Our target is a short-chain dehydrogenase from a Gammaproteobacteria bacterium.

Target sequence: MQVKDKRVVVTGAASGIGKALSVAFHNAGAQSVVAVDMNIDGAEETAKDVNGIAVEANVGQEPDIIRVIEKANELSGGIDIFCSNAGIGGVPGFLNVKNEDWQNIWEVNVLSHIFAARNVLPQMLDRGEGYLMSTASAAGLLTQMAPQDIQ

Starting minibinder: SAEEQKFVLELDLEIYEELKGMDFDEVIKAIKESSKLRKMLIIVAEFNKDSKREMREILEKDPNAKPFVKDLKETEKSIEDFIKALRS

Predicted complex (target, then binder):
Amino acid sequence: MQVKDKRVVVTGAASGIGKALSVAFHNAGAQSVVAVDMNIDGAEETAKDVNGIAVEANVGQEPDIIRVIEKANELSGGIDIFCSNAGIGGVPGFLNVKNEDWQNIWEVNVLSHIFAARNVLPQMLDRGEGYLMSTASAAGLLTQMAPQDIQ
Amino acid sequence: SAEEQKFVLELDLEIYEELKGMDFDEVIKAIKESSKLRKMLIIVAEFNKDSKREMREILEKDPNAKPFVKDLKETEKSIEDFIKALRS
């Protein structure tokens, strides 16, 4: 994928892989990087590193995703790469989370990617180009299961 | 392509609607009992693996991202193992 001159949005951008991706997109010559996270202080830190902007959003809430896309469109005229990276801290193997709030894990990790996809894909389809990178979806979440649990 | 991504989104929505409200043990049972669900999961998992590979390739250009490159390689392997289990 070519990154030079592309308009990029990264969710989960305050830390970890999301922050690293934001920096990598900037260093590869992206036109703009929008750093999105619930942790606005962390997103602002990433935005400073990439000469971009920060947007506070809960990616498990579709109105927040819509607002992110609207803000990015207003600032740069569209989105070429949407990196849907946000999740509940990249929860390791679901064997240890059976006793936790499973529904919240669904909403953050699965719905966030669905919300991103259905709200950004229309503009990409209209232009005939664009890239949605998705790290968690229904299947993405479930791929963290131990294989023996489903055999 | 954007059209392939739209198709994957449609499968992801169908998987979500089928599994929402289930607890983890119910999800495991549904996967074991439905060959249709397993086929949909394989397609979406292949797309997720490709997304992880794309992220890894971008990060490989930055020596400071080496730990994240390693993490993505391990995730790609876990996705491959998941797909293999779904096919078995």

Every structure and outcome here is a computed prediction, with nothing measured at the bench.

## Design 1

We begin with I31F, M55F and D81I, which together are predicted to impair binding. On the target, Phe31 meets the same Met145 and Ile150, Phe55 adds Cys83, and Ile81 settles against Pro147. But binder Ser51 loses its hydrogen bond to the target's Ser134 backbone, perhaps displaced by the rigid ring a turn away. The starting design remains the running best.

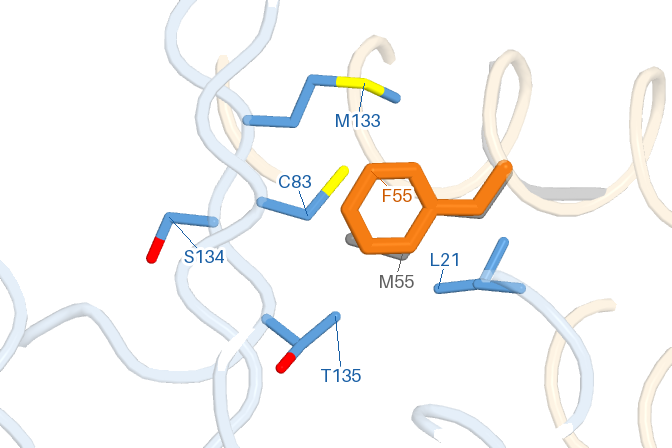
M55F, with the old side chain gray, the new one orange, and target residues including Cys83 and Ser134 blue. In every panel, a dashed line is a polar contact in that particular model; a bond that most other predictions lack is treated as absent in the text.

## Design 2

With L9E, L13P and V44E, predicted binding is severely impaired. Binder Leu9 lay against target Ile114, Ala117, Arg118 and Leu121, and binder Leu13 against Ile114; neither replacement holds a steady contact. Glutamate probably suits this greasy patch poorly, and proline tends to break helices. The binder's Glu44 finds a hydrogen bond to the target's Ala138 backbone, without rescuing the design.

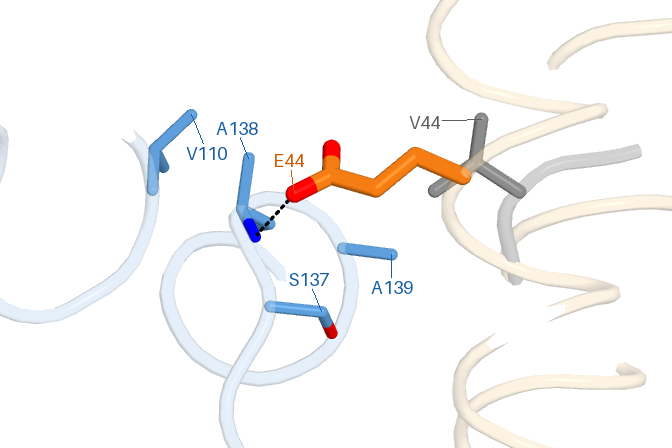
V44E beside target Ser137, Ala138 and Ala139.

## Design 3

Next come Q5M, D12L and F24K, and they are predicted to improve binding. Met5 trades a hydrogen bond to the target's Leu132 backbone for contact with its Tyr131. Leu12 leaves target Ser137 and Ala138 for Val110 and Ile114, plausibly extending the first helix's hydrophobic face. Lys24 loses target Phe94 but keeps Trp102 and Met145. We cannot divide the credit, and all three enter the running best.

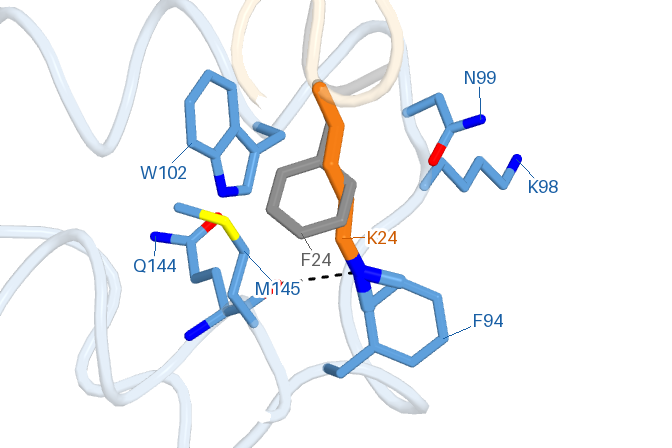
F24K among target Phe94, Trp102 and Met145.

## Design 4

A2I, M22S, V27I and N48I leave predicted binding about the same. Ile2 spreads beyond target Leu125, and Ile27 adds target Trp106, while Ile48 gives up asparagine's hydrogen bond to the target's Ser134 backbone. Gains and losses may cancel. We keep none of these substitutions.

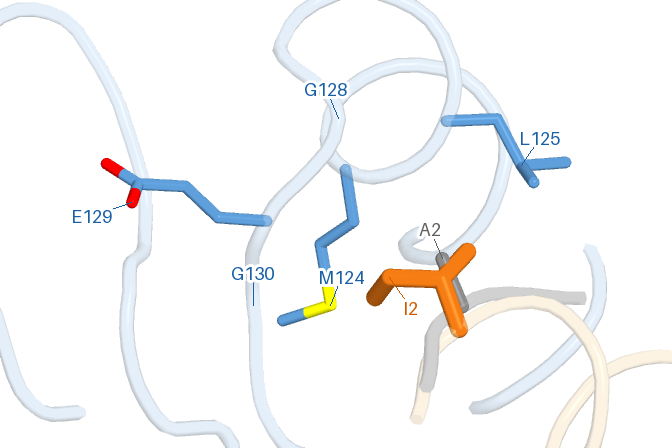
A2I near target Met124, Leu125, Gly128 and Glu129.

## Design 5

Now take M5Q, I58L, F68L and I79L: modelled binding hardly moves. Gln5 hydrogen-bonds to the target backbone at Gly130 and Leu132, and Leu79 picks up target Thr143. Against that, Leu58 loses target Met1 and Val3, and Leu68 loses target Ala20. The running best stands.

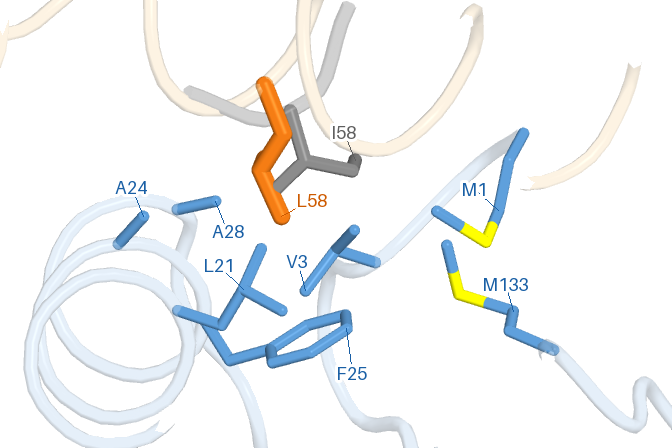
I58L with target Met1, Val3, Ala24 and Phe25.

## Design 6

The combination of G21Y, K24L and A85S is predicted to impair binding, so we leave it behind. The backbone hydrogen bond from binder Gly21 to target Glu107 disappears, possibly because the loop relies on glycine's flexibility. Binder positions 24 and 27 both lose target Trp102. The more polar Ser85 only grazes the target's Pro147 to Gln151 stretch, where alanine sat snugly.

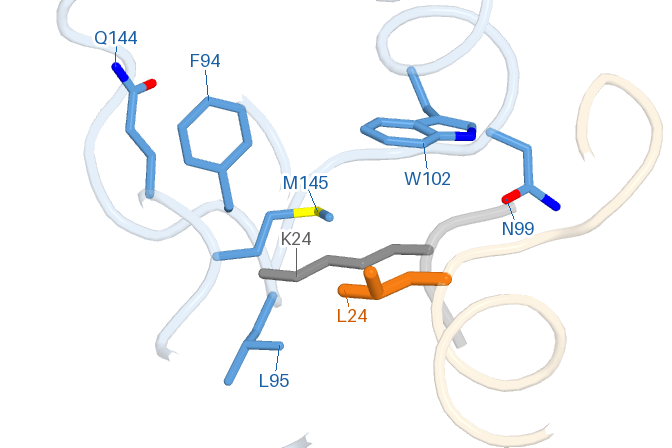
K24L beside target Trp102 and Met145.

## Design 7

For L13Q, V27A and F68L, the prediction is essentially unchanged, and so the running best stays. Gln13 still meets target Ile114, Ala27 still reaches target Trp102, and Leu68 again lets go of target Ala20. Notice that binder position 13 accepts a polar residue, one that is comfortable in a helix.

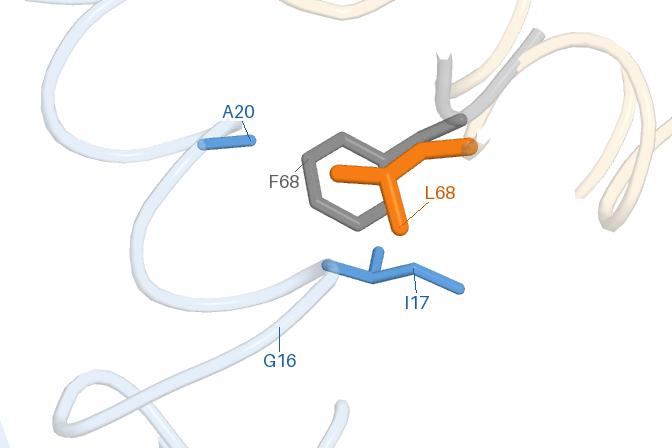
F68L alongside target Gly16, Ile17 and Ala20.

## Design 8

A2L, K20R and F68E make no real difference to predicted binding and are dropped. Leu2 covers more of the target, from Met124 to Gly130, while Arg20 remains as peripheral as lysine was. Glu68 keeps phenylalanine's target partners, Gly16, Ile17 and Ala20, suggesting that this spot does not need a ring.

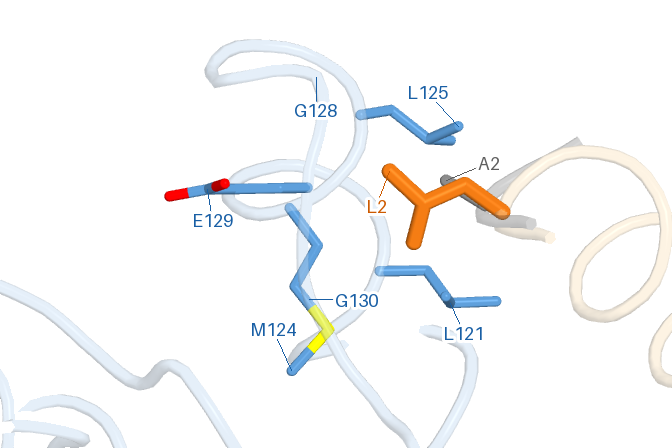
A2L near target Met124, Leu125 and Gly130.

## Design 9

Here we have L13M, D62L, I79V and F82S, with predicted binding about level. Leu62 lies against target Ala20, Val23 and Ala24, a nonpolar surface that aspartate scarcely reached. Ser82 abandons target Leu142 and Ile150 and, like binder Val79, meets target Thr143. One hydrophobic gain may offset one loss, and nothing carries forward.

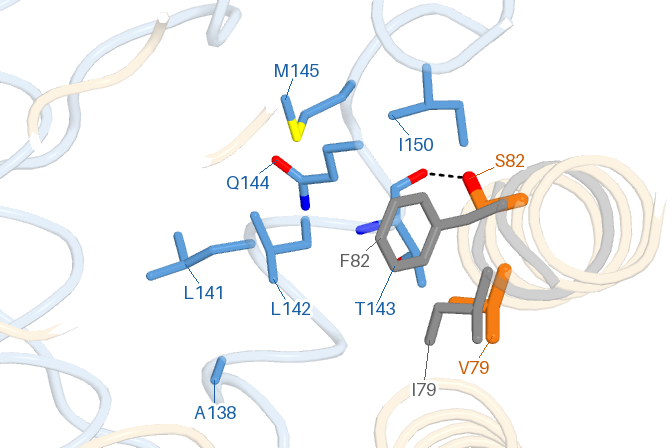
F82S and I79V with target Leu142, Thr143 and Ile150.

## Design 10

Together, K6S, L41M, I58Y and A85F are predicted to impair binding. Met41 gains target Leu142, and Tyr58 hydrogen-bonds to the target backbone at Met1 and Val3. However, Phe85 loses target Pro147 and Gln151, and the binder's second helix loses contacts with target Asp149 and Ile150. A bulky ring replacing alanine may push that segment away. We stay with the running best.

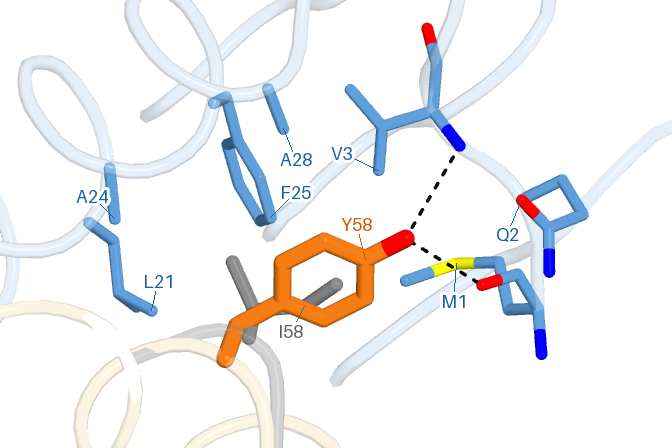
I58Y among target Met1, Val3, Phe25 and Ala28.

## Design 11

What about M5Q, L13A, K32R and F82Y? Predicted binding holds steady, and the set is not kept. Phe82 touched target Leu142 and Ile150; tyrosine leaves Ile150, stretches toward Pro147, and hydrogen-bonds to the target backbone at Leu142 and Met145. Meanwhile, Ala13 only brushes target Ile114, and binder Ser51 loses target Ser134, which may cancel any benefit.

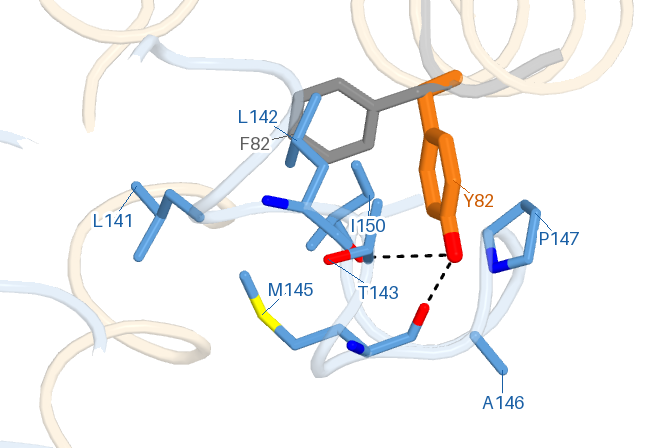
F82Y beside target Leu142, Met145 and Pro147.

## Design 12

L13M, M22T, K32N and F68Y also have little predicted effect. Met13 and Tyr68 keep their predecessors' partners. Asn32 retains the hydrogen bond to the target's Asp149 backbone and adds one at Gln151, but binder Lys24 slips off target Met145. The running best is unchanged.

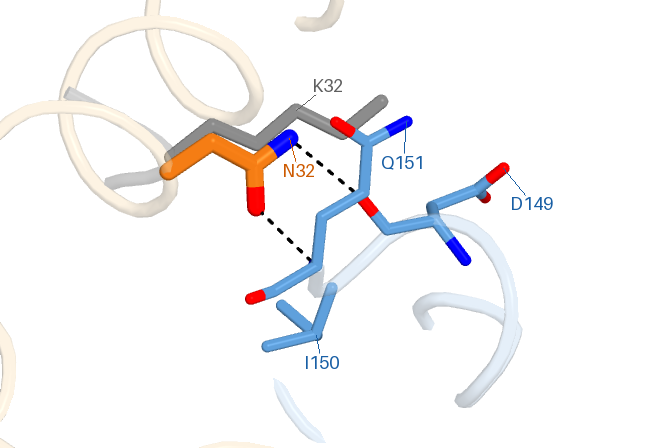
K32N with target Asp149, Ile150 and Gln151.

## Design 13

With K6R, K24L and S51H, the prediction is impaired binding, and we discard them. His51 adds a hydrogen bond to the target's Leu132 backbone, and Leu24 keeps target Trp102 and Met145. Yet binder Gly21 switches from target Glu107 to Gln103, and binder Val27 loses Trp102. Design 6 lost the same contacts, which casts suspicion on the shared K24L, although it is never tested alone.

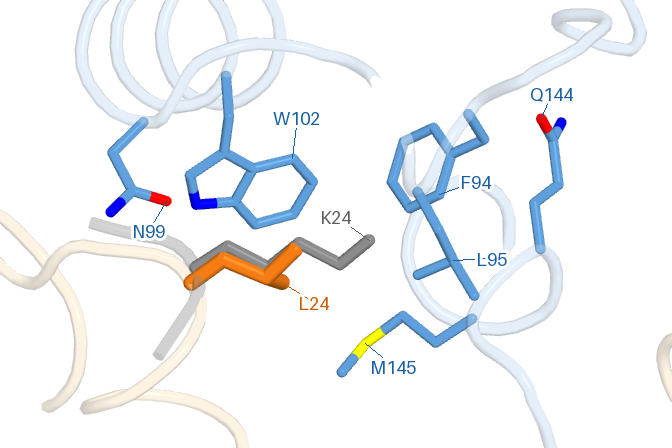
K24L among target Phe94, Trp102 and Met145.

## Design 14

A2L, M5Q, N48D and K52Y come out about even in predicted binding and are set aside. Leu2 again broadens its footprint. Asp48 exchanges a hydrogen bond at target Ser134 for bonds at Ser137 and Ala139, and Tyr52 bonds to the target's Thr135 backbone. In possible compensation, Gln5 loses target Tyr131 and binder Lys24 loses target Met145.

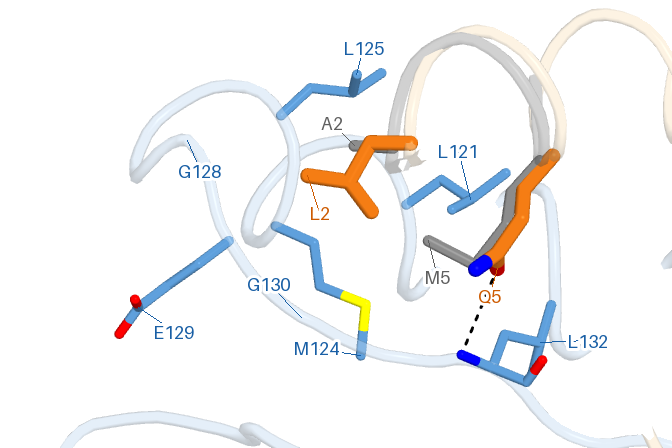
A2L and M5Q near target Leu121, Leu125 and Leu132.

## Design 15

L19V, K20N and L59W are predicted to impair binding severely. Previously, binder Leu19 rested on target Trp106, and binder Leu59 on target Ala20 and Leu21. Now the binder cannot be placed reliably, so we have no new contacts to explain the result. Tryptophan may be too large, or valine may unsettle the helix. None of the three is retained.

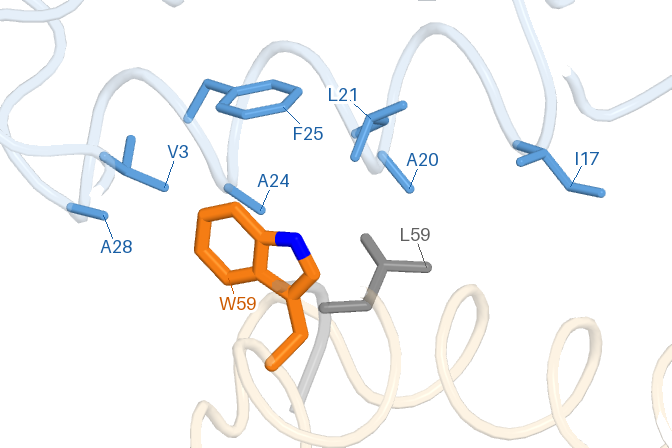
L59W with target Ala20, Leu21 and Ala24.

## Design 16

E54D, D71E, T75Q and F82Y are predicted to improve binding, and all join the running best. The shorter Asp54 adds a hydrogen bond to its target neighbour Tyr131. The longer Glu71 now reaches target Ile17, which Gln75 skims. Tyr82 again spreads from target Leu142 to Pro147, bonding to the Met145 backbone. Since F82Y brought no net gain in design 11, we cannot credit it alone.

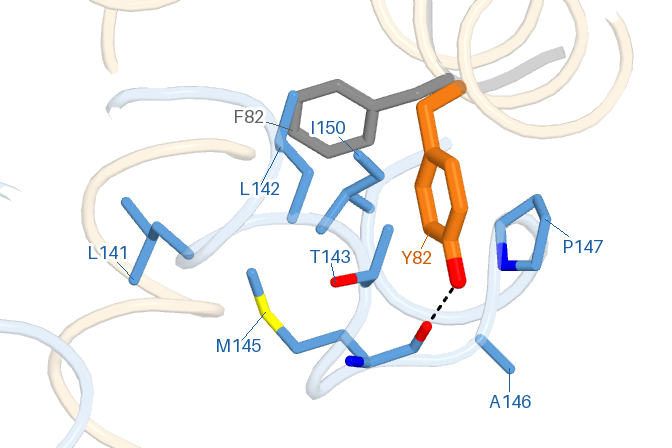
F82Y against target Leu142, Thr143, Met145, Ala146 and Pro147.

## What this target wants

The best design overall is design 16, carrying Q5M, D12L, F24K, E54D, D71E, T75Q and F82Y.

Final sequence: SAEEMKFVLELLLEIYEELKGMDKDEVIKAIKESSKLRKMLIIVAEFNKDSKRDMREILEKDPNAKPFVKELKEQEKSIEDYIKALRS

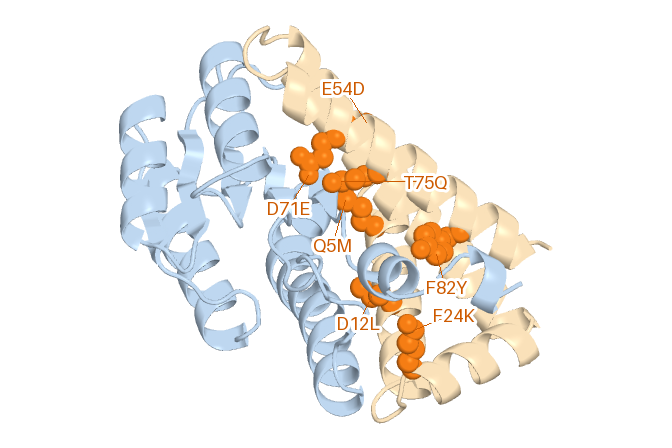
The final complex, with the target pale blue, the binder pale orange, and side chains that differ from the start as orange spheres.

The predictions favor a hydrophobic face on the binder's first helix: Met5, Leu9, Leu12, Tyr16 and Leu19, laid along the target helix from Trp106 to Leu121. They favor binder Gly21, bonded to target Glu107, and binder Lys24 beside target Trp102. On the third helix, aliphatic Met55, Ile58 and Leu59 cover the target around Leu21 and Ala24. Small polar side chains supply hydrogen bonds nearby, from binder Asn48 and Ser51 to the target's Ser134 backbone and from binder Asp54 to its Tyr131. On the fourth helix, the favored combination has Glu71 at target Ile17, with Tyr82 and a small Ala85 by target Pro147.

Binder positions 2, 13 and 68 tolerate variety, position 5 also accepts glutamine, and extra contact alone does not ensure better predicted binding. Because substitutions always come in groups, the cautions are inferences: in the binder, avoid charge at 9, proline at 13, leucine at 24, large rings at 55 and 59, and replacing Gly21 or Ala85.